Student: The target is the Antitoxin SocA-like Panacea domain-containing protein from Campylobacterales.

Target sequence: MLKYASISPIFEGYTMKTYEALDIAQAILSYQSMSHKKLQKLCYYAQTWSYGVTATPLMHSHFEAWIHGPVAPELYSTYKVYGWESIPKTDSFPVSMSEDTDVKKFLDEIFRIYGDMSGDQLELLTHDESPWLKARNDLPAYIPSNNRISEQDMIEFCQEKLAE

Starting nanobody, numbered sequentially along the chain: QVQLQESGGGLVQPGGSLRLSCAASGSSLSFNIMGWYRQDPGKGRELVALISRRGYKVYAGSVKGRFTISRDNAKNTVYLEMSSLKPEDTAVYYCNALMLSGGLRIQMFWGQGTQVTVSS

Modelled complex:
């Protein structure tokens, strides 16, 4: 069974507002219940592509190059209580975002591209990509780090992906 | 047309070992992730192990320390070394491969499955 995802021209011309990380997490959870790992990776790709297409962040947070891929520490603090259990689906987008049709279209596209992958698949995808790899700074895979993932590296990664 | 072909399954005693292989054939064989899932009759497929192109790995908790996944990118082949096998490892094992192309297009491929039976 083959699934295809494509880049939508609708990314062009977006004016992206920047939201609290927890609001973006709630919006992503309105699509489905998911593991903490999957939530972190979808938030990471949403932030990465916001930088790649608008040069501005989607959320007020940074990402760090942890052993199991990119993690926003603020989101970790909130969702670690679930351990490896699924976080429940939320009912709707946050009120702060309810009138922003651009962010809804943007998150719809992020889900079309990445939403069918498991958290484990998304983790492995990030391990082969330059933003996480460069932030690891040649640390062995088993060594923890809090190294910040560079937003410029996110931009360059997206530019390279689009040129393929 | 991409095809995945598993081999190496069979009947083995508890405590024994097996090595599964899965070779991919077809044009343009640059998979981001390859791996193994397994399935008991009447149940869904469960993850066993995944490996990225660069060799990063994920294992299900139930097999960690007993199973080792590896891949040979030049041969487009993924392997599963299974040791200390238990009766609960009995299942059909399926090879899986995932490719996310530069146009952000996801393609997933599945093998036909190979039976592993652990019985005294």

Tutor: The structures and the direction of every binding change are computed predictions, with no measurement to confirm them.

Student: What does I51R do in the binder's CDR2?

Tutor: Predicted affinity is far lower. Ile51 only grazes the target's Leu124, as does arginine, so the contacts don't explain the drop. Possibly a long, charged side chain disturbs the nanobody's own packing. The starting design remains the parent.

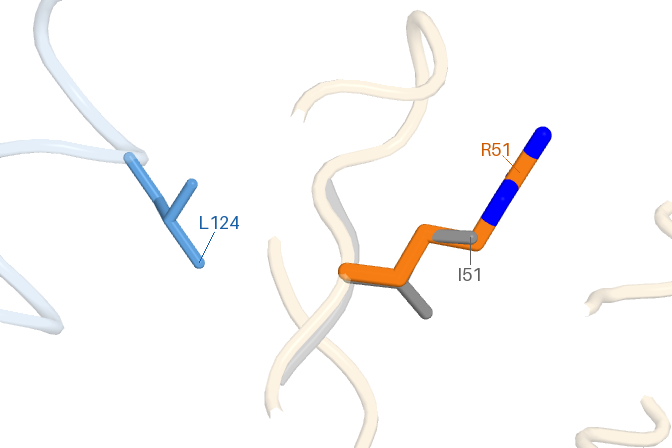
I51R beside target Leu124, with the old side chain gray, the new one orange and target residues blue. Here and below, any dashes link polar atoms that lie close in one sampled model; some don't hold up in repeat predictions, and the text doesn't count them.

Student: What about R53L, in the same loop?

Tutor: This mutant scores below the parent. Arg53 hydrogen-bonds through its backbone to the target's Asp128, and leucine keeps that bond. The side chain presumably matters in some way the contacts don't reveal.

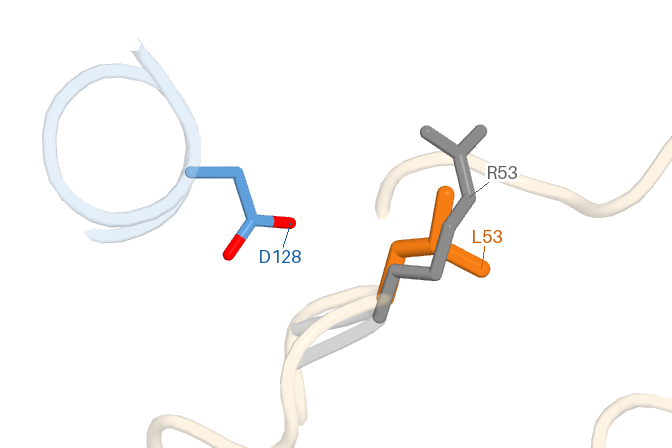
R53L with target Asp128.

Student: And R53N?

Tutor: It is much less likely to bind, by the model. The backbone bond to the target's Asp128 again survives, so that bond alone cannot account for what this position contributes. Arg53 stays.

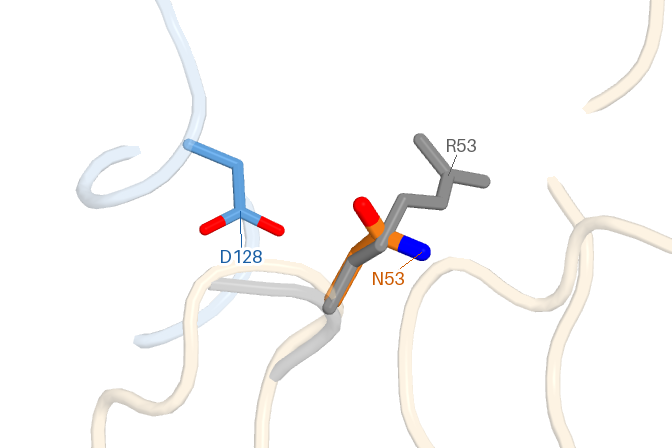
R53N with target Asp128.

Student: How does R54H fare, one residue along?

Tutor: The predicted effect is strongly negative. Arg54 lies against the target's Asp128 and Leu133. Histidine stays against Asp128 and adds a backbone hydrogen bond to it, but loses Leu133. A shorter, mostly uncharged ring may be a poor match for an acid with a hydrophobic neighbor.

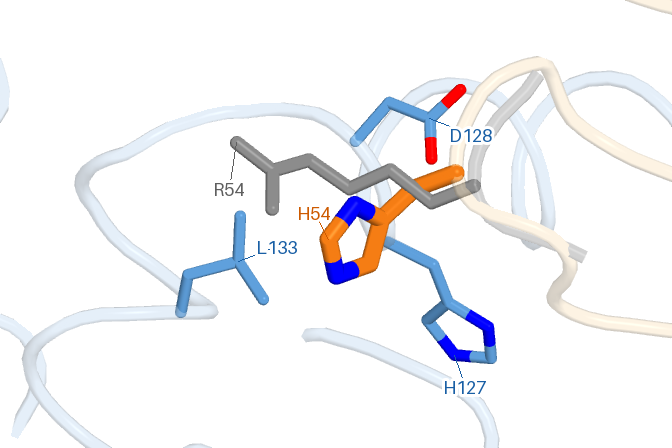
R54H with target His127, Asp128 and Leu133.

Student: What happens with R54K?

Tutor: Predicted affinity is higher, and this mutant becomes the parent. Lysine keeps both of arginine's contacts, the target's Asp128 and Leu133, and gains the backbone bond to Asp128, while the binder's Ser52 loses contact with target Leu124. Histidine makes that new bond too, so the benefit probably depends on combining it with a long, flexible, positive side chain.

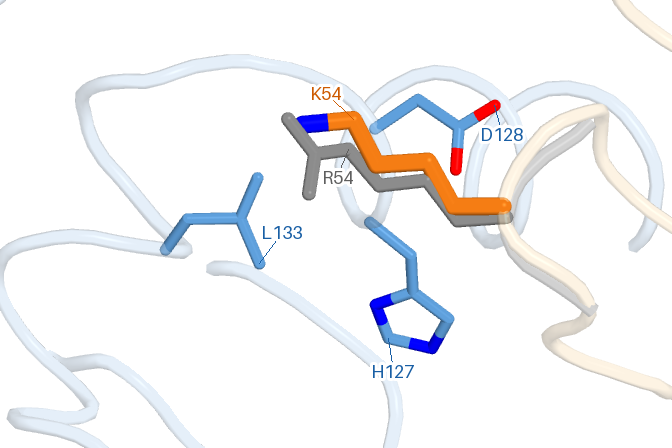
R54K with target His127, Asp128 and Leu133.

Student: What does I106N do in CDR3?

Tutor: It scores above the parent and is carried forward alongside Lys54. Ile106 rests against the target's Met117; asparagine does so too, and hydrogen-bonds to the backbone of target Ile113. Elsewhere, binder Ile33 picks up target Leu125 and binder Asn96 bonds to target Gln121, while binder Met108 leaves Met117. The gain could come from the local change or from this wider resettling.

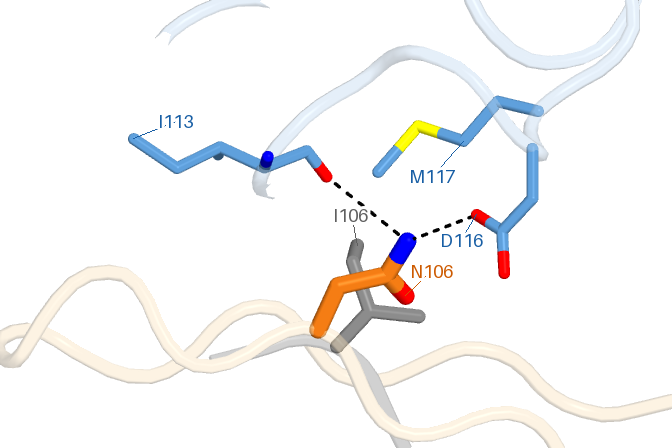
I106N with target Ile113, Asp116 and Met117.

Student: Back in CDR2, what about I51V?

Tutor: Predicted affinity is about the same, so the parent keeps isoleucine. Valine likewise only brushes the target's Leu124, and a new hydrogen bond from binder Tyr37 to target Gln121 brings no evident benefit. Since valine is tolerated and arginine is not, the position seems to suit a branched hydrophobic residue.

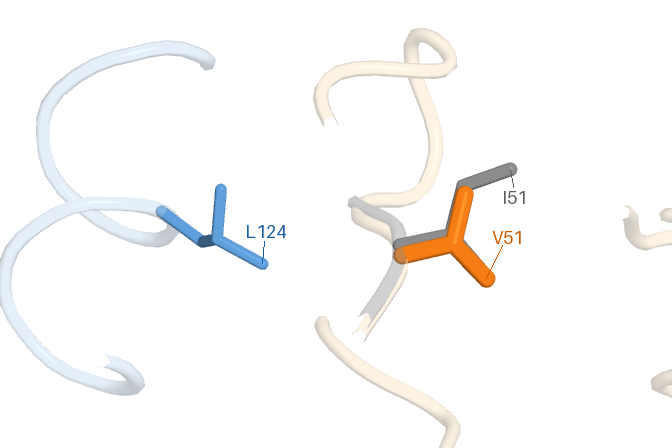
I51V with target Leu124.

Student: How does L104F in CDR3 compare?

Tutor: It scores level with the parent and is not kept. Leu104 sits against the target's Trp49 and Ile113. Phenylalanine keeps Ile113, exchanges Trp49 for Ile7, Ser8 and Phe11, and forms a backbone hydrogen bond to Arg112. Binder Leu100 also gains target Met117 and Leu125. This largely hydrophobic patch apparently accepts either side chain without rewarding the extra contact.

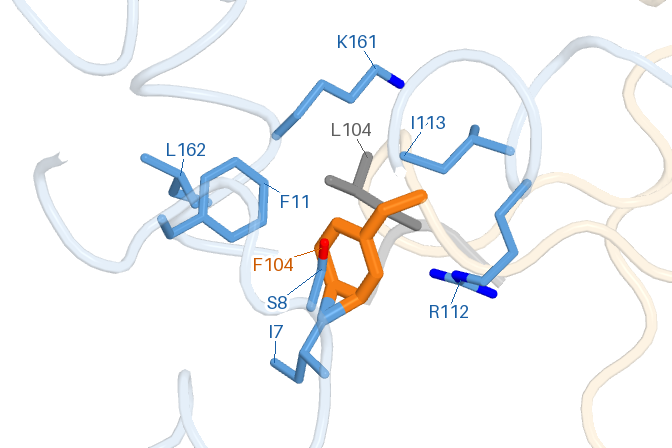
L104F with target Ile7, Ser8, Phe11, Arg112 and Ile113.

Student: What comes of Y56F, in CDR2?

Tutor: The predicted effect is neutral. Both rings nestle against the target's His127, Trp132, Leu133 and Ala141. That suggests the ring does the work and the hydroxyl adds little. Tyr56 stays.

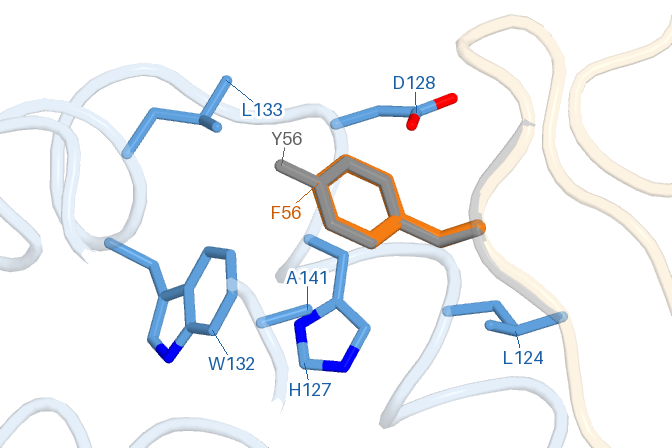
Y56F with target His127, Trp132, Leu133 and Ala141.

Student: What about N106A?

Tutor: By the model, it is about as likely to bind as the parent. Alanine loses asparagine's hydrogen bond to the target's Ile113 and makes only glancing contact with that residue and Met117. The bond therefore looks dispensable, and the earlier gain may owe more to removing isoleucine. The parent retains Asn106.

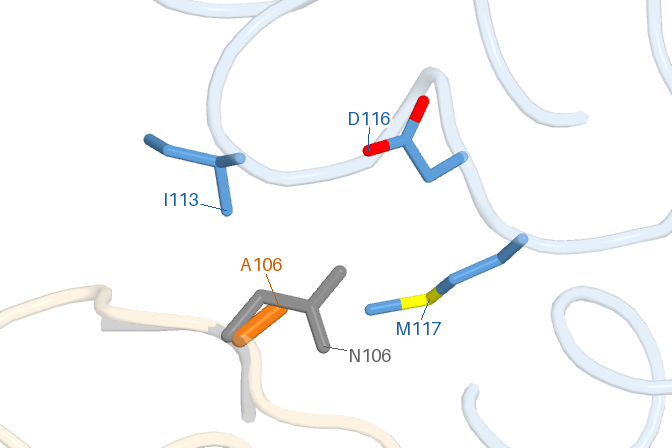
N106A with target Ile113, Asp116 and Met117.

Student: And L100F, also in CDR3?

Tutor: Predicted affinity hardly moves. In the parent, Leu100 lies against the target's Lys161 and bonds to it through the backbone. Phenylalanine instead meets target Ile113, Tyr114, Met117 and Leu125, while binder Ile33 loses Leu125. The new hydrophobic packing may simply offset what is given up, and leucine stays.

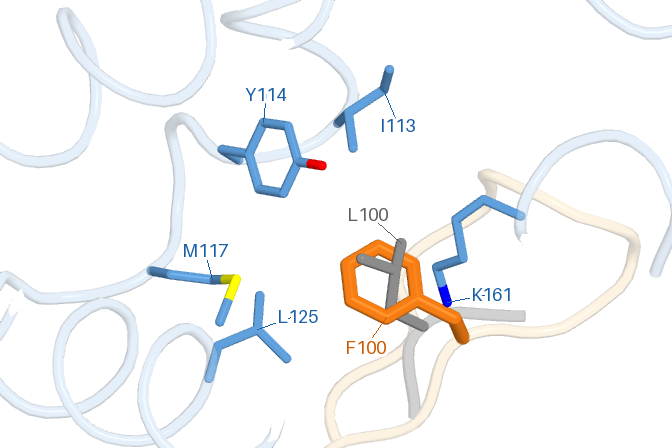
L100F with target Ile113, Tyr114, Met117, Leu125 and Lys161.

Student: What does K57T do in CDR2?

Tutor: It scores about the same as the parent, which keeps Lys57. Lysine and threonine each just skim the target's Leu124, so neither length nor charge seems important here.

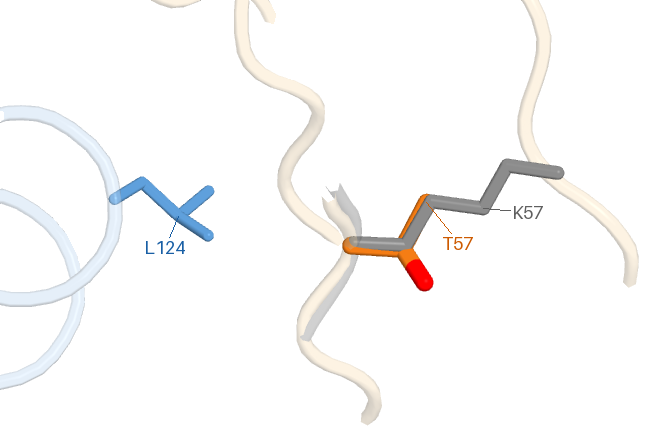
K57T with target Leu124.

Student: How does L98V fare in CDR3?

Tutor: There is no clear predicted effect. Valine, like leucine, leans on the target's Met117. Binder Tyr37 gains a bond to target Gln121 and binder Leu104 reaches target Ile7, while binder Asn106 loses Met117. A smaller hydrophobic side chain seems sufficient, but Leu98 remains.

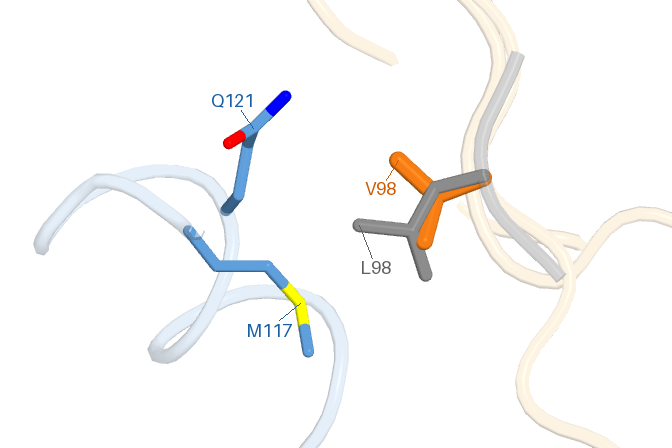
L98V with target Met117 and Gln121.

Student: What about G102E, in the same loop?

Tutor: The mutant is neither more nor less likely to bind, by the model. Gly102 is at the fringe of the target's Lys161 and Glu164. Glutamate only grazes Glu164 and forms no salt bridge with Lys161, while binder Ser52 regains target Leu124. The charge is probably too peripheral to matter, and glycine stays.

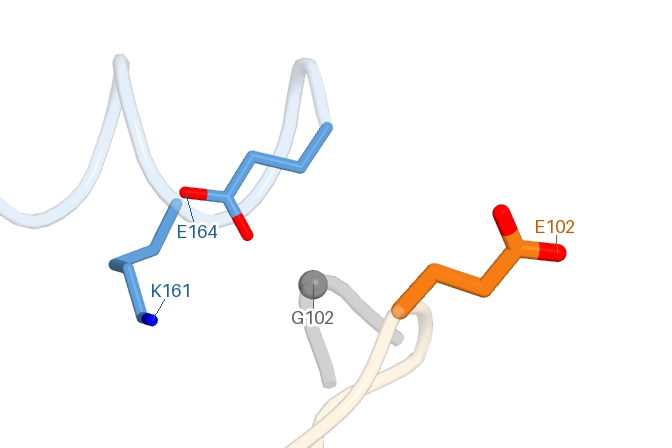
G102E with target Lys161 and Glu164.

Student: And S101R, next to it?

Tutor: Predicted affinity is essentially unchanged. Ser101 has only a faint contact with the target's Lys161, and arginine finds no lasting partner, presumably facing solvent. The substitution is not kept.

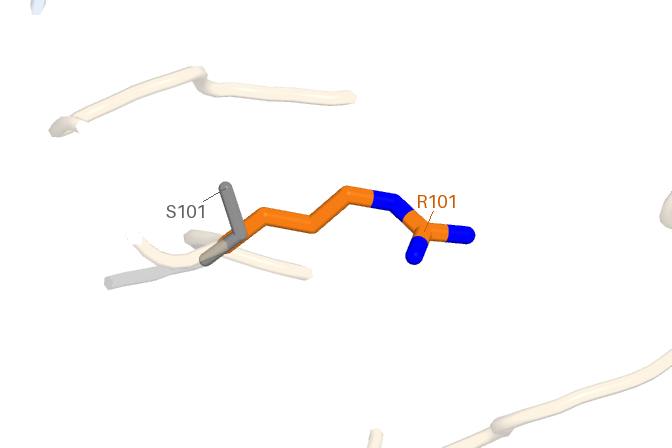
S101R, with no target residue near enough to be drawn.

Student: What happens with S52I in CDR2?

Tutor: It scores far below the parent. Ser52 hydrogen-bonds to the target's Asp128, whereas with isoleucine the model cannot place the binder reliably, so the new contacts are unknown. Isoleucine has no hydroxyl to offer the acid, and its bulk may crowd the site; either could explain the loss.

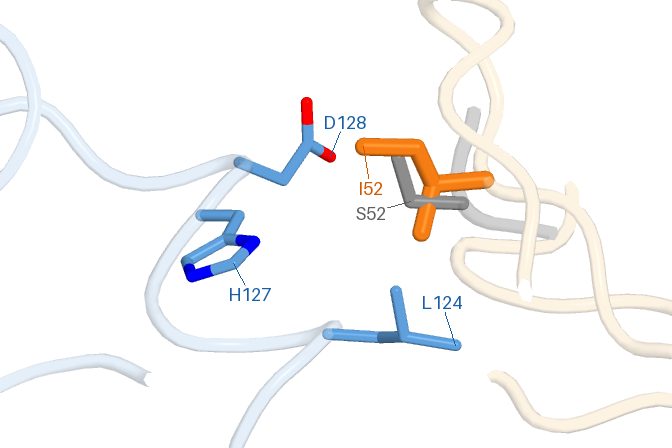
S52I with target Leu124, His127 and Asp128.

Student: What does R53Y do?

Tutor: The predicted effect is negligible, and Arg53 stays. Tyrosine preserves the backbone bond to the target's Asp128. Binder Leu100 gains target Met117 and Leu125, while binder Ile33 loses Leu125 and binder Asn96 loses its bond to target Gln121. Positive charge thus seems unnecessary at 53. Given the losses with leucine and asparagine, a large side chain may be what counts, though those mutants come from an earlier parent.

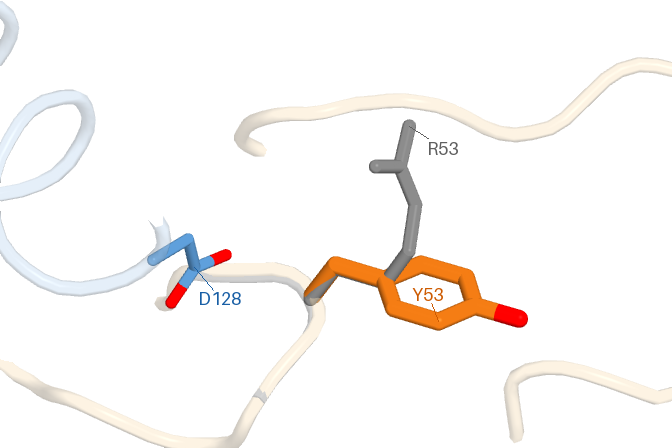
R53Y with target Asp128.

Student: How does N106H compare?

Tutor: It scores on a par with the parent and is not adopted. Histidine keeps asparagine's bond to the backbone of target Ile113 and its contact with Met117, and adds Asp116, while binder Asn96 loses its bond to target Gln121. With asparagine, alanine and histidine alike, this position looks permissive, although isoleucine fares worse.

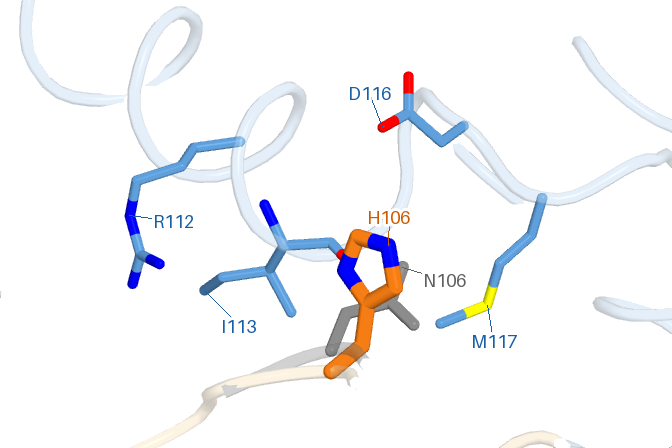
N106H with target Arg112, Ile113, Asp116 and Met117.

Student: Which design is best overall?

Tutor: The one carrying R54K+I106N. Its predicted affinity is far higher than the starting design's, and its interface is modelled with confidence.

Final sequence: QVQLQESGGGLVQPGGSLRLSCAASGSSLSFNIMGWYRQDPGKGRELVALISRKGYKVYAGSVKGRFTISRDNAKNTVYLEMSSLKPEDTAVYYCNALMLSGGLRNQMFWGQGTQVTVSS

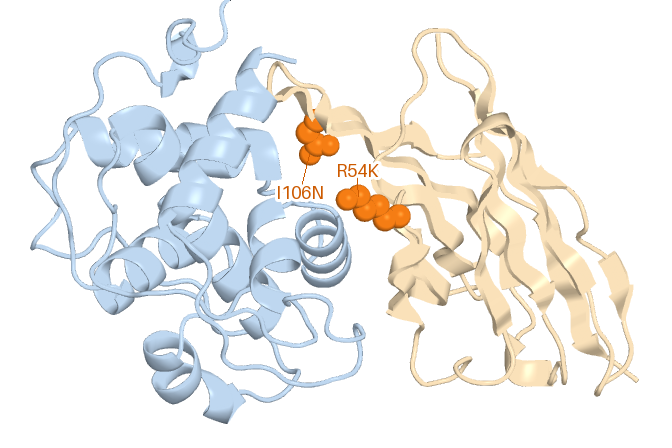
The whole final complex, with the target pale blue, the binder pale orange and the side chains changed by R54K+I106N as orange spheres.

Student: So what does this target want from a binder?

Tutor: The predictions favor a CDR2 fitted closely around the target's Asp128. In the binder, that means a small hydrogen-bonding serine at 52, a large residue such as arginine or tyrosine at 53, and lysine at 54, reaching target Leu133. An aromatic ring at 56 covers target His127, Trp132, Leu133 and Ala141. Binder Asn32, Ile33, Leu47, Leu50 and Val58 line the target helix from Asp120 to Leu125, though their preferences are untested.

In CDR3, the predictions accept hydrophobic residues of differing size at 98, 100 and 104, around target Met117, Lys161 and Ile113. They favor asparagine over isoleucine at 106, with alanine or histidine doing about as well as asparagine. The charge changes at binder positions 57, 101 and 102 bring no predicted gain, and neither does merely adding contacts. The substitutions they disfavor all lie in CDR2: arginine at 51, isoleucine at 52, leucine or asparagine at 53, and histidine at 54.